The starting design is a 65-residue minibinder that lays its second and third helices against a largely helical patch of tankyrase-1 from an Entelegynae spider.

Target sequence: MTAASTAASSLPPVRTSCHVPLSLMTSISEETIALWLKLGALEKLEQAVLDGYGDQLCGKTSRIPQVNKFLKQVPLFQSKIREIHQAVSQGKLRDVQHLIDRKKLAFCRDHNGASPLHKAVIFGHQDIIEYLVKRYGGVIHIRDHVSTRN

Starting binder sequence: MMDPEELRREIEGLSEAHADYLIEPLDYFVGLYRSGKISEKRVDSALRNLQKAARLYREVDEALQ

Predicted complex (target, then binder):
């Protein structure tokens, strides 16, 4: 572990994490967040945390009590997302199965924009890849009407 | 190294939902390689893992026929 540790200090991280964020410089506009807080758009706020933007909700408040209840829970929500990503990176299939207790969590992104599938693929955890593909693959978050993208 | 363009075409041959799930990871790993964040050996391994997932989806799609 000696030479690899020294090289890691002077080079981009390689084996331990993926630090190339898909949209590092991308954020949700503050006007959009303010609108969601004003309108009580809980599904949009939840999706923002699932997409890795939970830090942008830190310190926010709303006049709507249900929104404030959700906002107080964001740190716990982010902690669960971190635990999922850690379990995937470590190859702990049993922990992954326990932690992903609802469908949306199978697609949760860390702050670099990586999903559980990204992690399982780069670390080569075939049992987790097969689990995610077979159980959650092909599930699209459906909006008010079907996407015709393609 | 596996050709990412050939893998993309293989993924795009899947149902829309399955293709959407795999295209983003493909772009992620190609981006890591092009920015020098991972070695050719590691991106090749990741692409092979994605191809296995794509072929698993093809088998699932065919079984649902």

From binder helix 2, Tyr21, Pro25, Tyr28 and Phe29 cover a target surface that includes Phe107, Leu117, His118, Val121 and Ile122, while Glu24 forms a salt bridge with target Arg109. From helix 3, Asn49 hydrogen-bonds to target Gln126 and the backbone of Val121, Leu50 rests on that valine, and Leu56 and Tyr57 meet target Val133.

All structures here are modelled, and every effect on binding comes from a computed assessment of the interface, not from an experiment. Each mutant alters the binder and is compared with the baseline, the best design up to that point.

Q: What happens with glutamate in place of Asn49 and leucine in place of Ala53?

A: The mutant ranks worse and is set aside. Asn49 hydrogen-bonded to target Val121 and Gln126, and Ala53 grazed target Ile129 and Val133. No reliable pose emerges for the mutant. Glutamate cannot donate a hydrogen bond as asparagine does, and leucine needs more room, but either could be responsible.

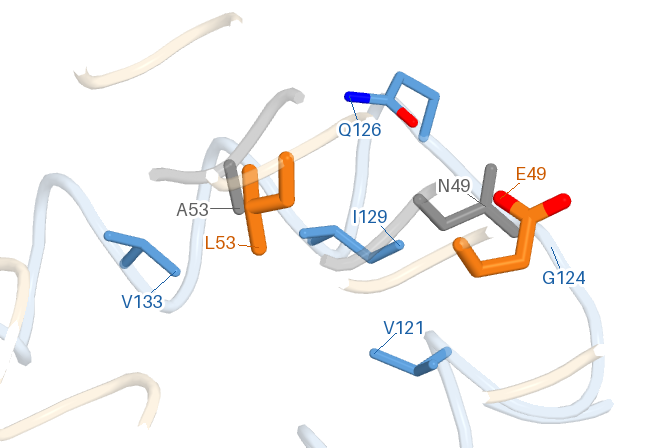
Glutamate 49 and leucine 53 near target Val121, Gln126, Ile129 and Val133, with old side chains gray, new ones orange and target residues blue. Only one of the repeated predictions is pictured each time, with dashes for its possible hydrogen bonds; the description keeps to bonds found in a majority of the models.

Q: How does glutamate in place of Leu64 fare?

A: It ranks better and becomes the baseline. Neither side chain, near the binder's C-terminus, keeps a steady hold on the target, so the contacts do not explain the gain.

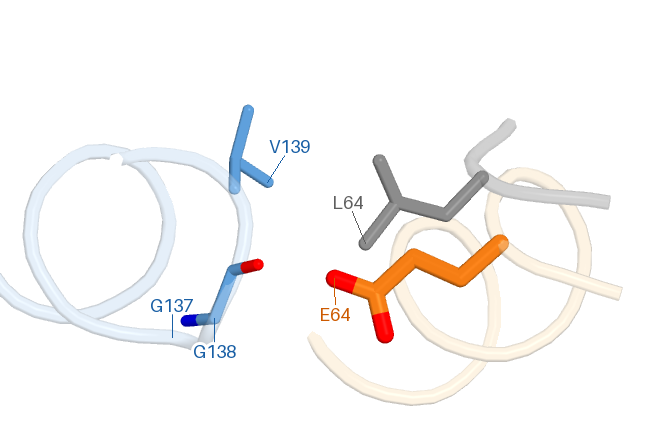
Glutamate in place of Leu64 near target Gly137, Gly138 and Val139, with the old binder laid onto the new pose.

Q: What does valine in place of Ala53 do?

A: This mutant ranks worse, so alanine stays. Valine presses on target Val133, which alanine only brushed, but the binder shifts and its Leu56 loses target Glu130. Even a modest branch may hold helix 3 away from the target.

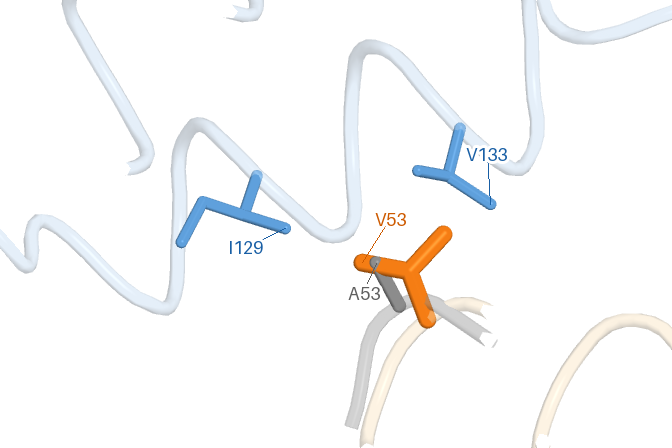
Valine in place of Ala53, beside target Ile129 and Val133.

Q: And tyrosine in place of Ala53?

A: Tyrosine ranks far worse and is dropped. The model cannot place the mutant with confidence, so there are no new contacts to read. An aromatic ring probably does not fit where a methyl group already reached target Ile129 and Val133.

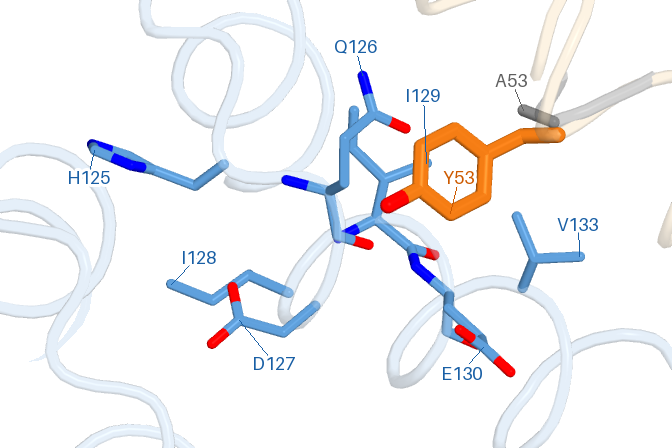
Tyrosine in place of Ala53, laid onto the earlier pose near target Gln126, Ile129, Glu130 and Val133.

Q: What about tryptophan in place of Ala53?

A: It too ranks far worse and is dropped, again without a dependable pose. Every larger residue tried here has lost ground, the aromatics most, which suggests that the facing target helix leaves little space.

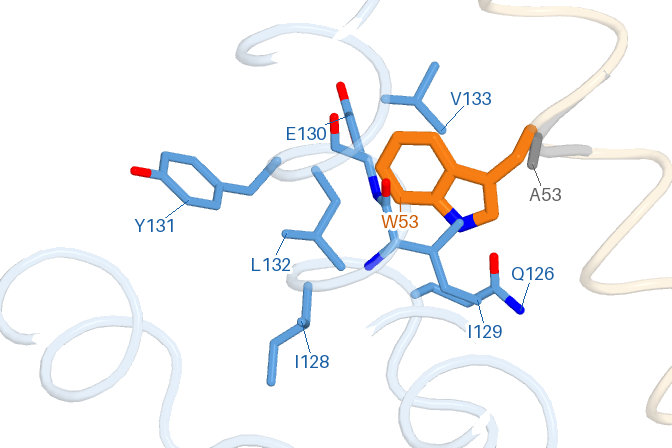
Tryptophan in place of Ala53, laid onto the earlier pose near target Ile129, Glu130 and Val133.

Q: What follows from lysine in place of Tyr28?

A: The mutant ranks far better and is the new baseline. Tyrosine, on helix 2, lay against target His118; lysine keeps that contact and adds target Leu22. The binder also resettles, bringing its His18 onto target Ile140 and its Tyr21 into a hydrogen bond with target Ser115. The predicted gain may owe much to this new seating of the helix.

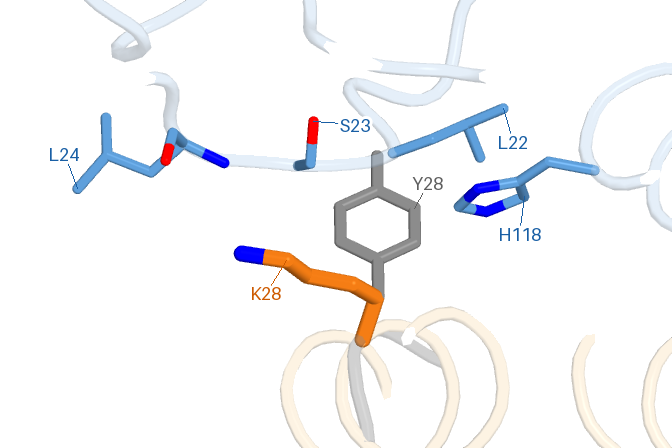
Lysine in place of Tyr28 near target Leu22 and His118, with the old binder laid onto the new pose.

Q: How does methionine in place of Lys28 compare?

A: It ranks far worse, and lysine is kept. Methionine touches target His118 but not Leu22. Binder His18 leaves target Ile140, and binder Tyr21 trades target Ser115 for Val133 and Gly137. Since methionine is also long and flexible, lysine's charged tip is probably what distinguishes it from both methionine and tyrosine.

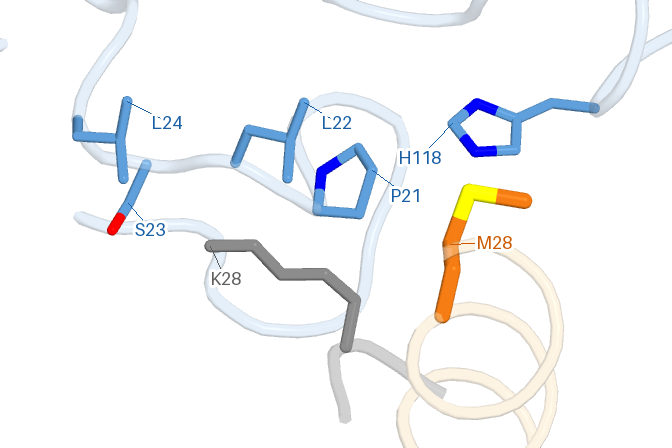
Methionine in place of Lys28, near target Leu22 and His118.

Q: What is the effect of leucine in place of Pro25?

A: The ranking is about the same, and the baseline stands. Proline, within helix 2, rested on target His118, and leucine reaches Val121 as well. As the pose moves, however, binder Leu50 loses that same valine and binder His18 loses target Ile140, so the changes may cancel.

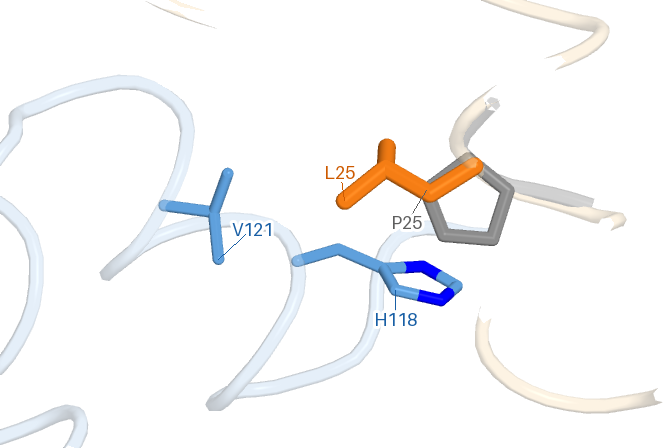
Leucine in place of Pro25, beside target His118 and Val121.

Q: How does aspartate in place of Glu64 rank?

A: Far worse, so glutamate remains. In this baseline glutamate just grazes target Gly138, while aspartate, one carbon shorter, has no lasting contact. The binder shifts, its Asn49 gaining target Ile129 while His18 and Tyr21 lose target Ile140 and Ser115. Charge alone is evidently not enough, though so faint a contact hardly explains so large a drop.

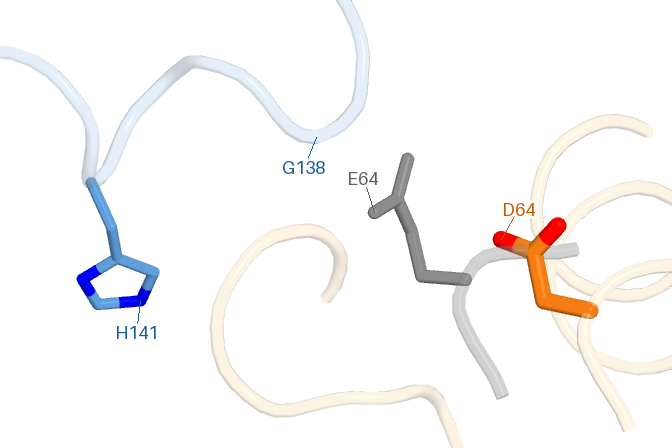
Aspartate in place of Glu64, near target Gly138 and His141.

Q: What comes of threonine in place of Ser15 with asparagine in place of Leu56?

A: The pair ranks far worse and is discarded. Loop position 15 has no steady target contact with either residue. On helix 3, leucine sat against target Glu130 and Val133, whereas the shorter, polar asparagine only skims them and Ile129. Lost hydrophobic packing is the likelier cause, although neither substitution is tested alone.

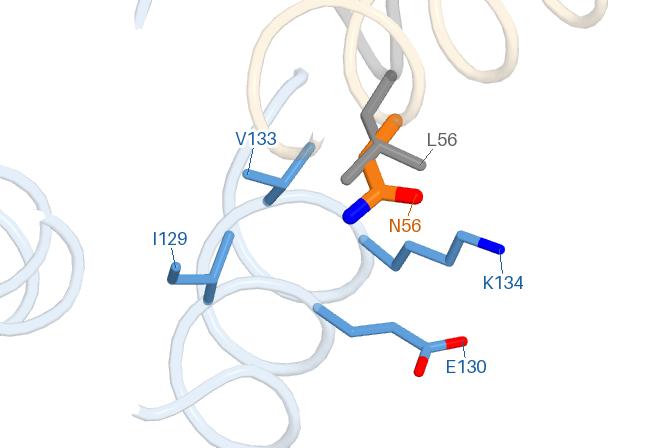
Asparagine in place of Leu56, near target Ile129, Glu130, Val133 and Lys134.

Q: What about aspartate in place of Ser15 with lysine in place of His18?

A: This mutant ranks far worse and is not kept. Position 15 again stays clear of the target. His18, on helix 2, hydrogen-bonded to the backbone of target Gly137 and leaned on Ile140; lysine merely brushes Gly138. Binder Tyr21 and Lys28 also lose target Ser115 and Leu22, respectively. The histidine ring may help seat the helix, but the aspartate could share the blame.

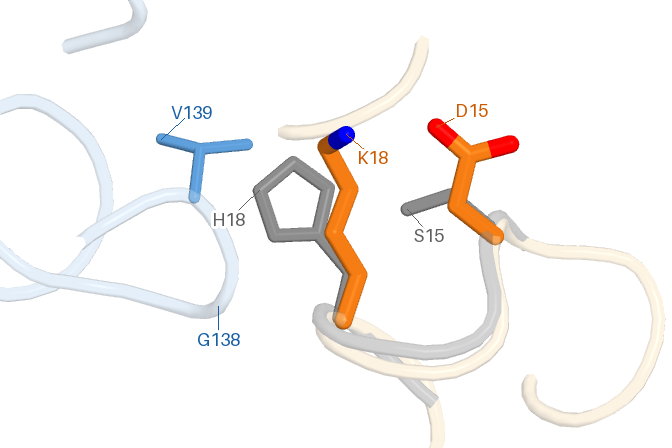
Lysine 18 and aspartate 15 near target Gly138 and Val139, with the old binder laid onto the new pose.

Q: Where does arginine in place of Tyr21 land?

A: It ranks far worse, leaving tyrosine in place. Tyrosine covered target Phe107, Ser115 and Leu117 and hydrogen-bonded to the serine. Of these, arginine keeps only Phe107, though it finds a hydrogen bond to the backbone of target Tyr136. Binder His18 slips from target Ile140 onto Gly137. A flat ring seems to suit this mostly nonpolar site better than a charged chain.

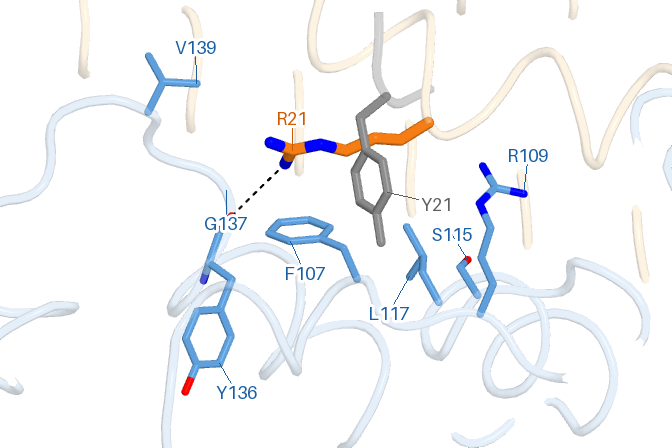
Arginine in place of Tyr21, among target Phe107, Arg109, Ser115, Leu117 and Tyr136.

Q: What happens with methionine in place of Pro25 and valine in place of Arg42?

A: The mutant ranks better, and both substitutions enter the baseline. Methionine extends proline's contact with target His118 to Leu117, while position 42, on helix 3, has no steady contact before or after. In the shifted pose, binder Ala17 meets target His141 and binder Leu50 leaves target Val121. Binder Lys28 gives up target Leu22 for a hydrogen bond to the backbone of Gly113, despite coming near the like-charged Arg109. Methionine's reach is a plausible benefit, but its share cannot be separated from valine's.

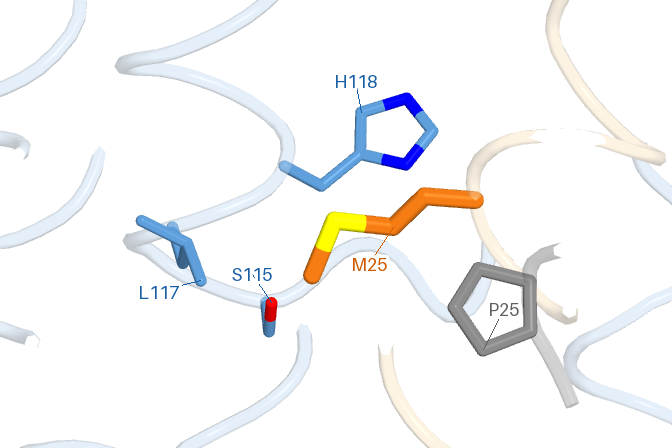
Methionine in place of Pro25, near target Ser115, Leu117 and His118.

Q: What does arginine in place of Lys37 do?

A: It ranks about level with the baseline and is not adopted. The pose moves, but this loop position keeps its positive charge and has no consistent target contact either way.

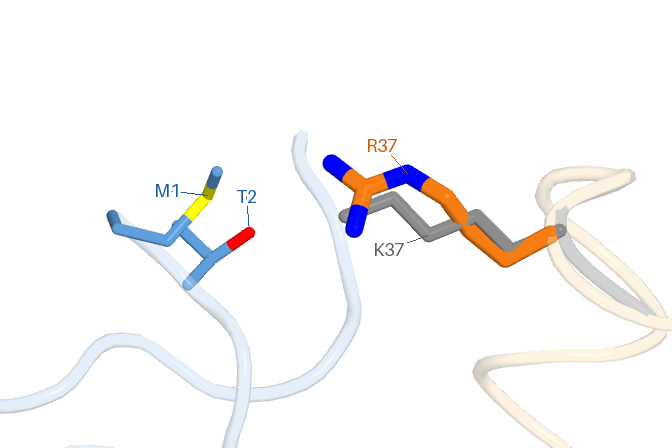
Arginine in place of Lys37 near target Met1 and Thr2, with the old binder laid onto the new pose.

Q: How do tryptophan in place of Tyr21 and proline in place of Glu24 fare?

A: Together they rank far worse and are dropped. Tryptophan retains target Phe107, Ser115 and Ile140, but loses Leu117 and the hydrogen bond to the serine. Proline removes the salt bridge to target Arg109 and may distort helix 2. Binder Lys28 and Ala46 lose target Gly113 and Ile122, and new packing by binder Met25, Lys52 and Leu56 does not compensate. Either substitution could drive the fall.

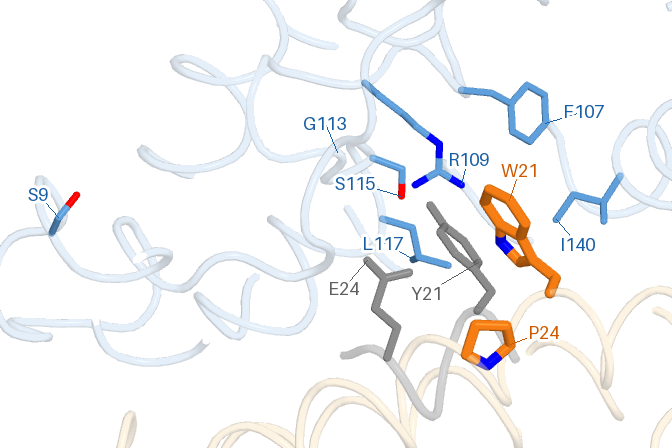
Tryptophan 21 and proline 24, near target Phe107, Arg109, Ser115, Leu117 and Ile140.

Q: What about tryptophan in place of Ala46?

A: The ranking hardly moves, so alanine stays. Both residues, on helix 3, touch target Ile122, and tryptophan adds a hydrogen bond to its backbone. Binder Leu56 gains target Ile129, but Ala17 loses target His141 and Asn49 loses its bond to target Gln126. There appears to be room for bulk here, with no net reward.

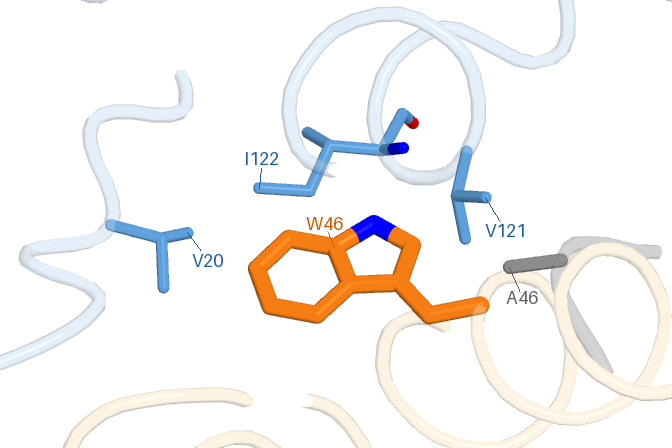
Tryptophan in place of Ala46, near target Val20, Val121 and Ile122.

Q: What results from serine in place of Ala46 and alanine in place of Glu64?

A: The mutant ranks about the same and is not carried forward. Serine only skims target Val121 and Ile122, where alanine rested on the isoleucine. Glu64 hydrogen-bonds to target His141 in this baseline, and alanine gives that up. Unless the substitutions offset each other, neither contact seems essential.

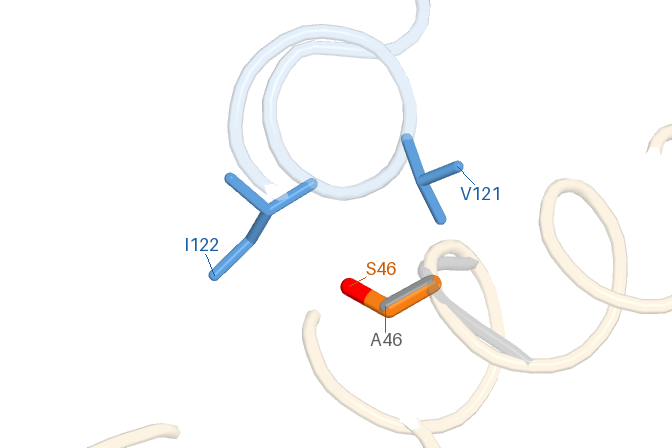
Serine in place of Ala46 near target Val121 and Ile122, with the old binder laid onto the new pose.

Q: How does the binder do with tyrosine in place of Lys37 and phenylalanine in place of Tyr57?

A: It ranks worse, and the baseline holds. The new loop tyrosine reaches target Val20, while phenylalanine keeps the hold of Tyr57 on target Leu117, Val133, Gly137 and Ile140. The pose shifts and binder Lys28 loses its bond to target Gly113. That loss may matter, but the contacts do not show which substitution causes it.

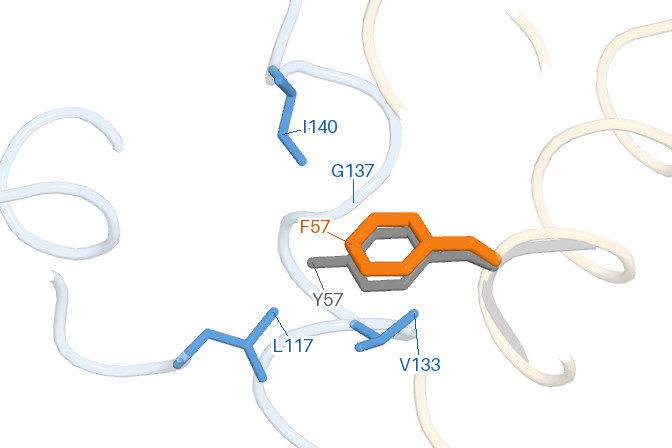
Phenylalanine in place of Tyr57, among target Leu117, Val133, Gly137 and Ile140.

Q: What is the effect of tyrosine in place of Ser15?

A: The ranking is essentially unchanged, and serine is retained. Tyrosine reaches from the loop to target Val139, where serine had no steady partner, but binder Ala17 comes away from target His141. One peripheral contact seems to replace another.

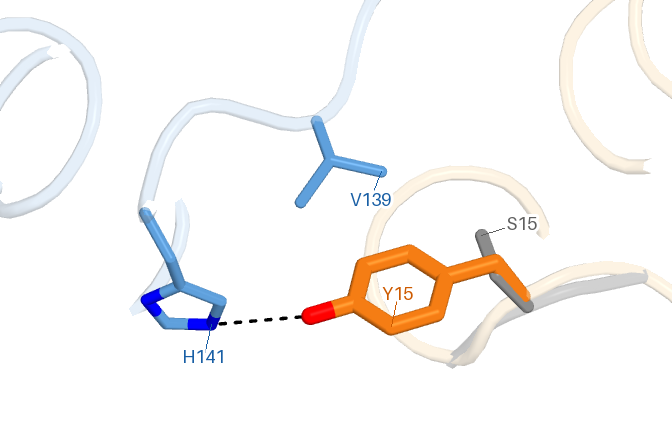
Tyrosine in place of Ser15 near target Val139 and His141, with the old binder laid onto the new pose.

The best design overall carries methionine in place of Pro25, lysine in place of Tyr28, valine in place of Arg42 and glutamate in place of Leu64. It ranks far better than the start, with a confidently predicted interface.

Final binder sequence: MMDPEELRREIEGLSEAHADYLIEMLDKFVGLYRSGKISEKVVDSALRNLQKAARLYREVDEAEQ

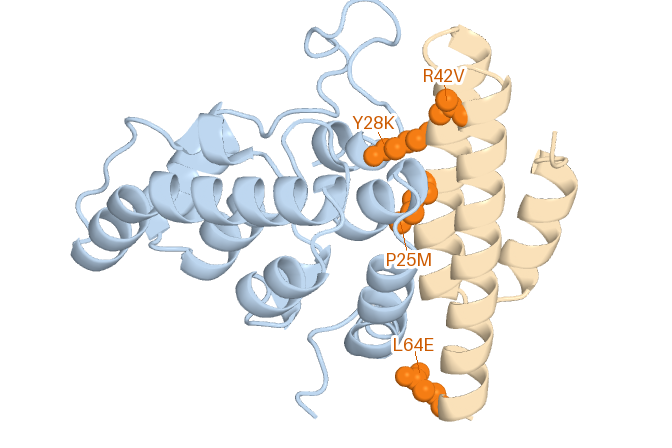
The final complex, with the target pale blue, the binder pale orange and side chains that differ from the start as orange spheres.

On binder helix 2, the predictions favor tyrosine at 21, covering target Phe107 and Leu117 and hydrogen-bonding to Ser115, and lysine at 28, beside target His118 and Gly113. Paired substitutions give weaker support to histidine at 18 by target Gly137 and Ile140, glutamate at 24 opposite target Arg109, and methionine at 25 over target Leu117 and His118. Binder Phe29 covers target His118, Val121 and Ile122 but is never varied.

On helix 3, they favor a small residue at 53 and, more tentatively, asparagine at 49 for hydrogen bonds to target Val121 and Gln126, with leucine at 56 and tyrosine at 57 against target Val133. Glutamate at 64 outranks leucine and aspartate, although its bond to target His141 may be dispensable. Binder positions 15, 37 and 46 tolerate some change without gain.

The predictions argue against bulk at 53, arginine at 21, tyrosine or methionine at 28 and aspartate at 64. They also suggest that an added contact helps little when the binder must give up others to make it.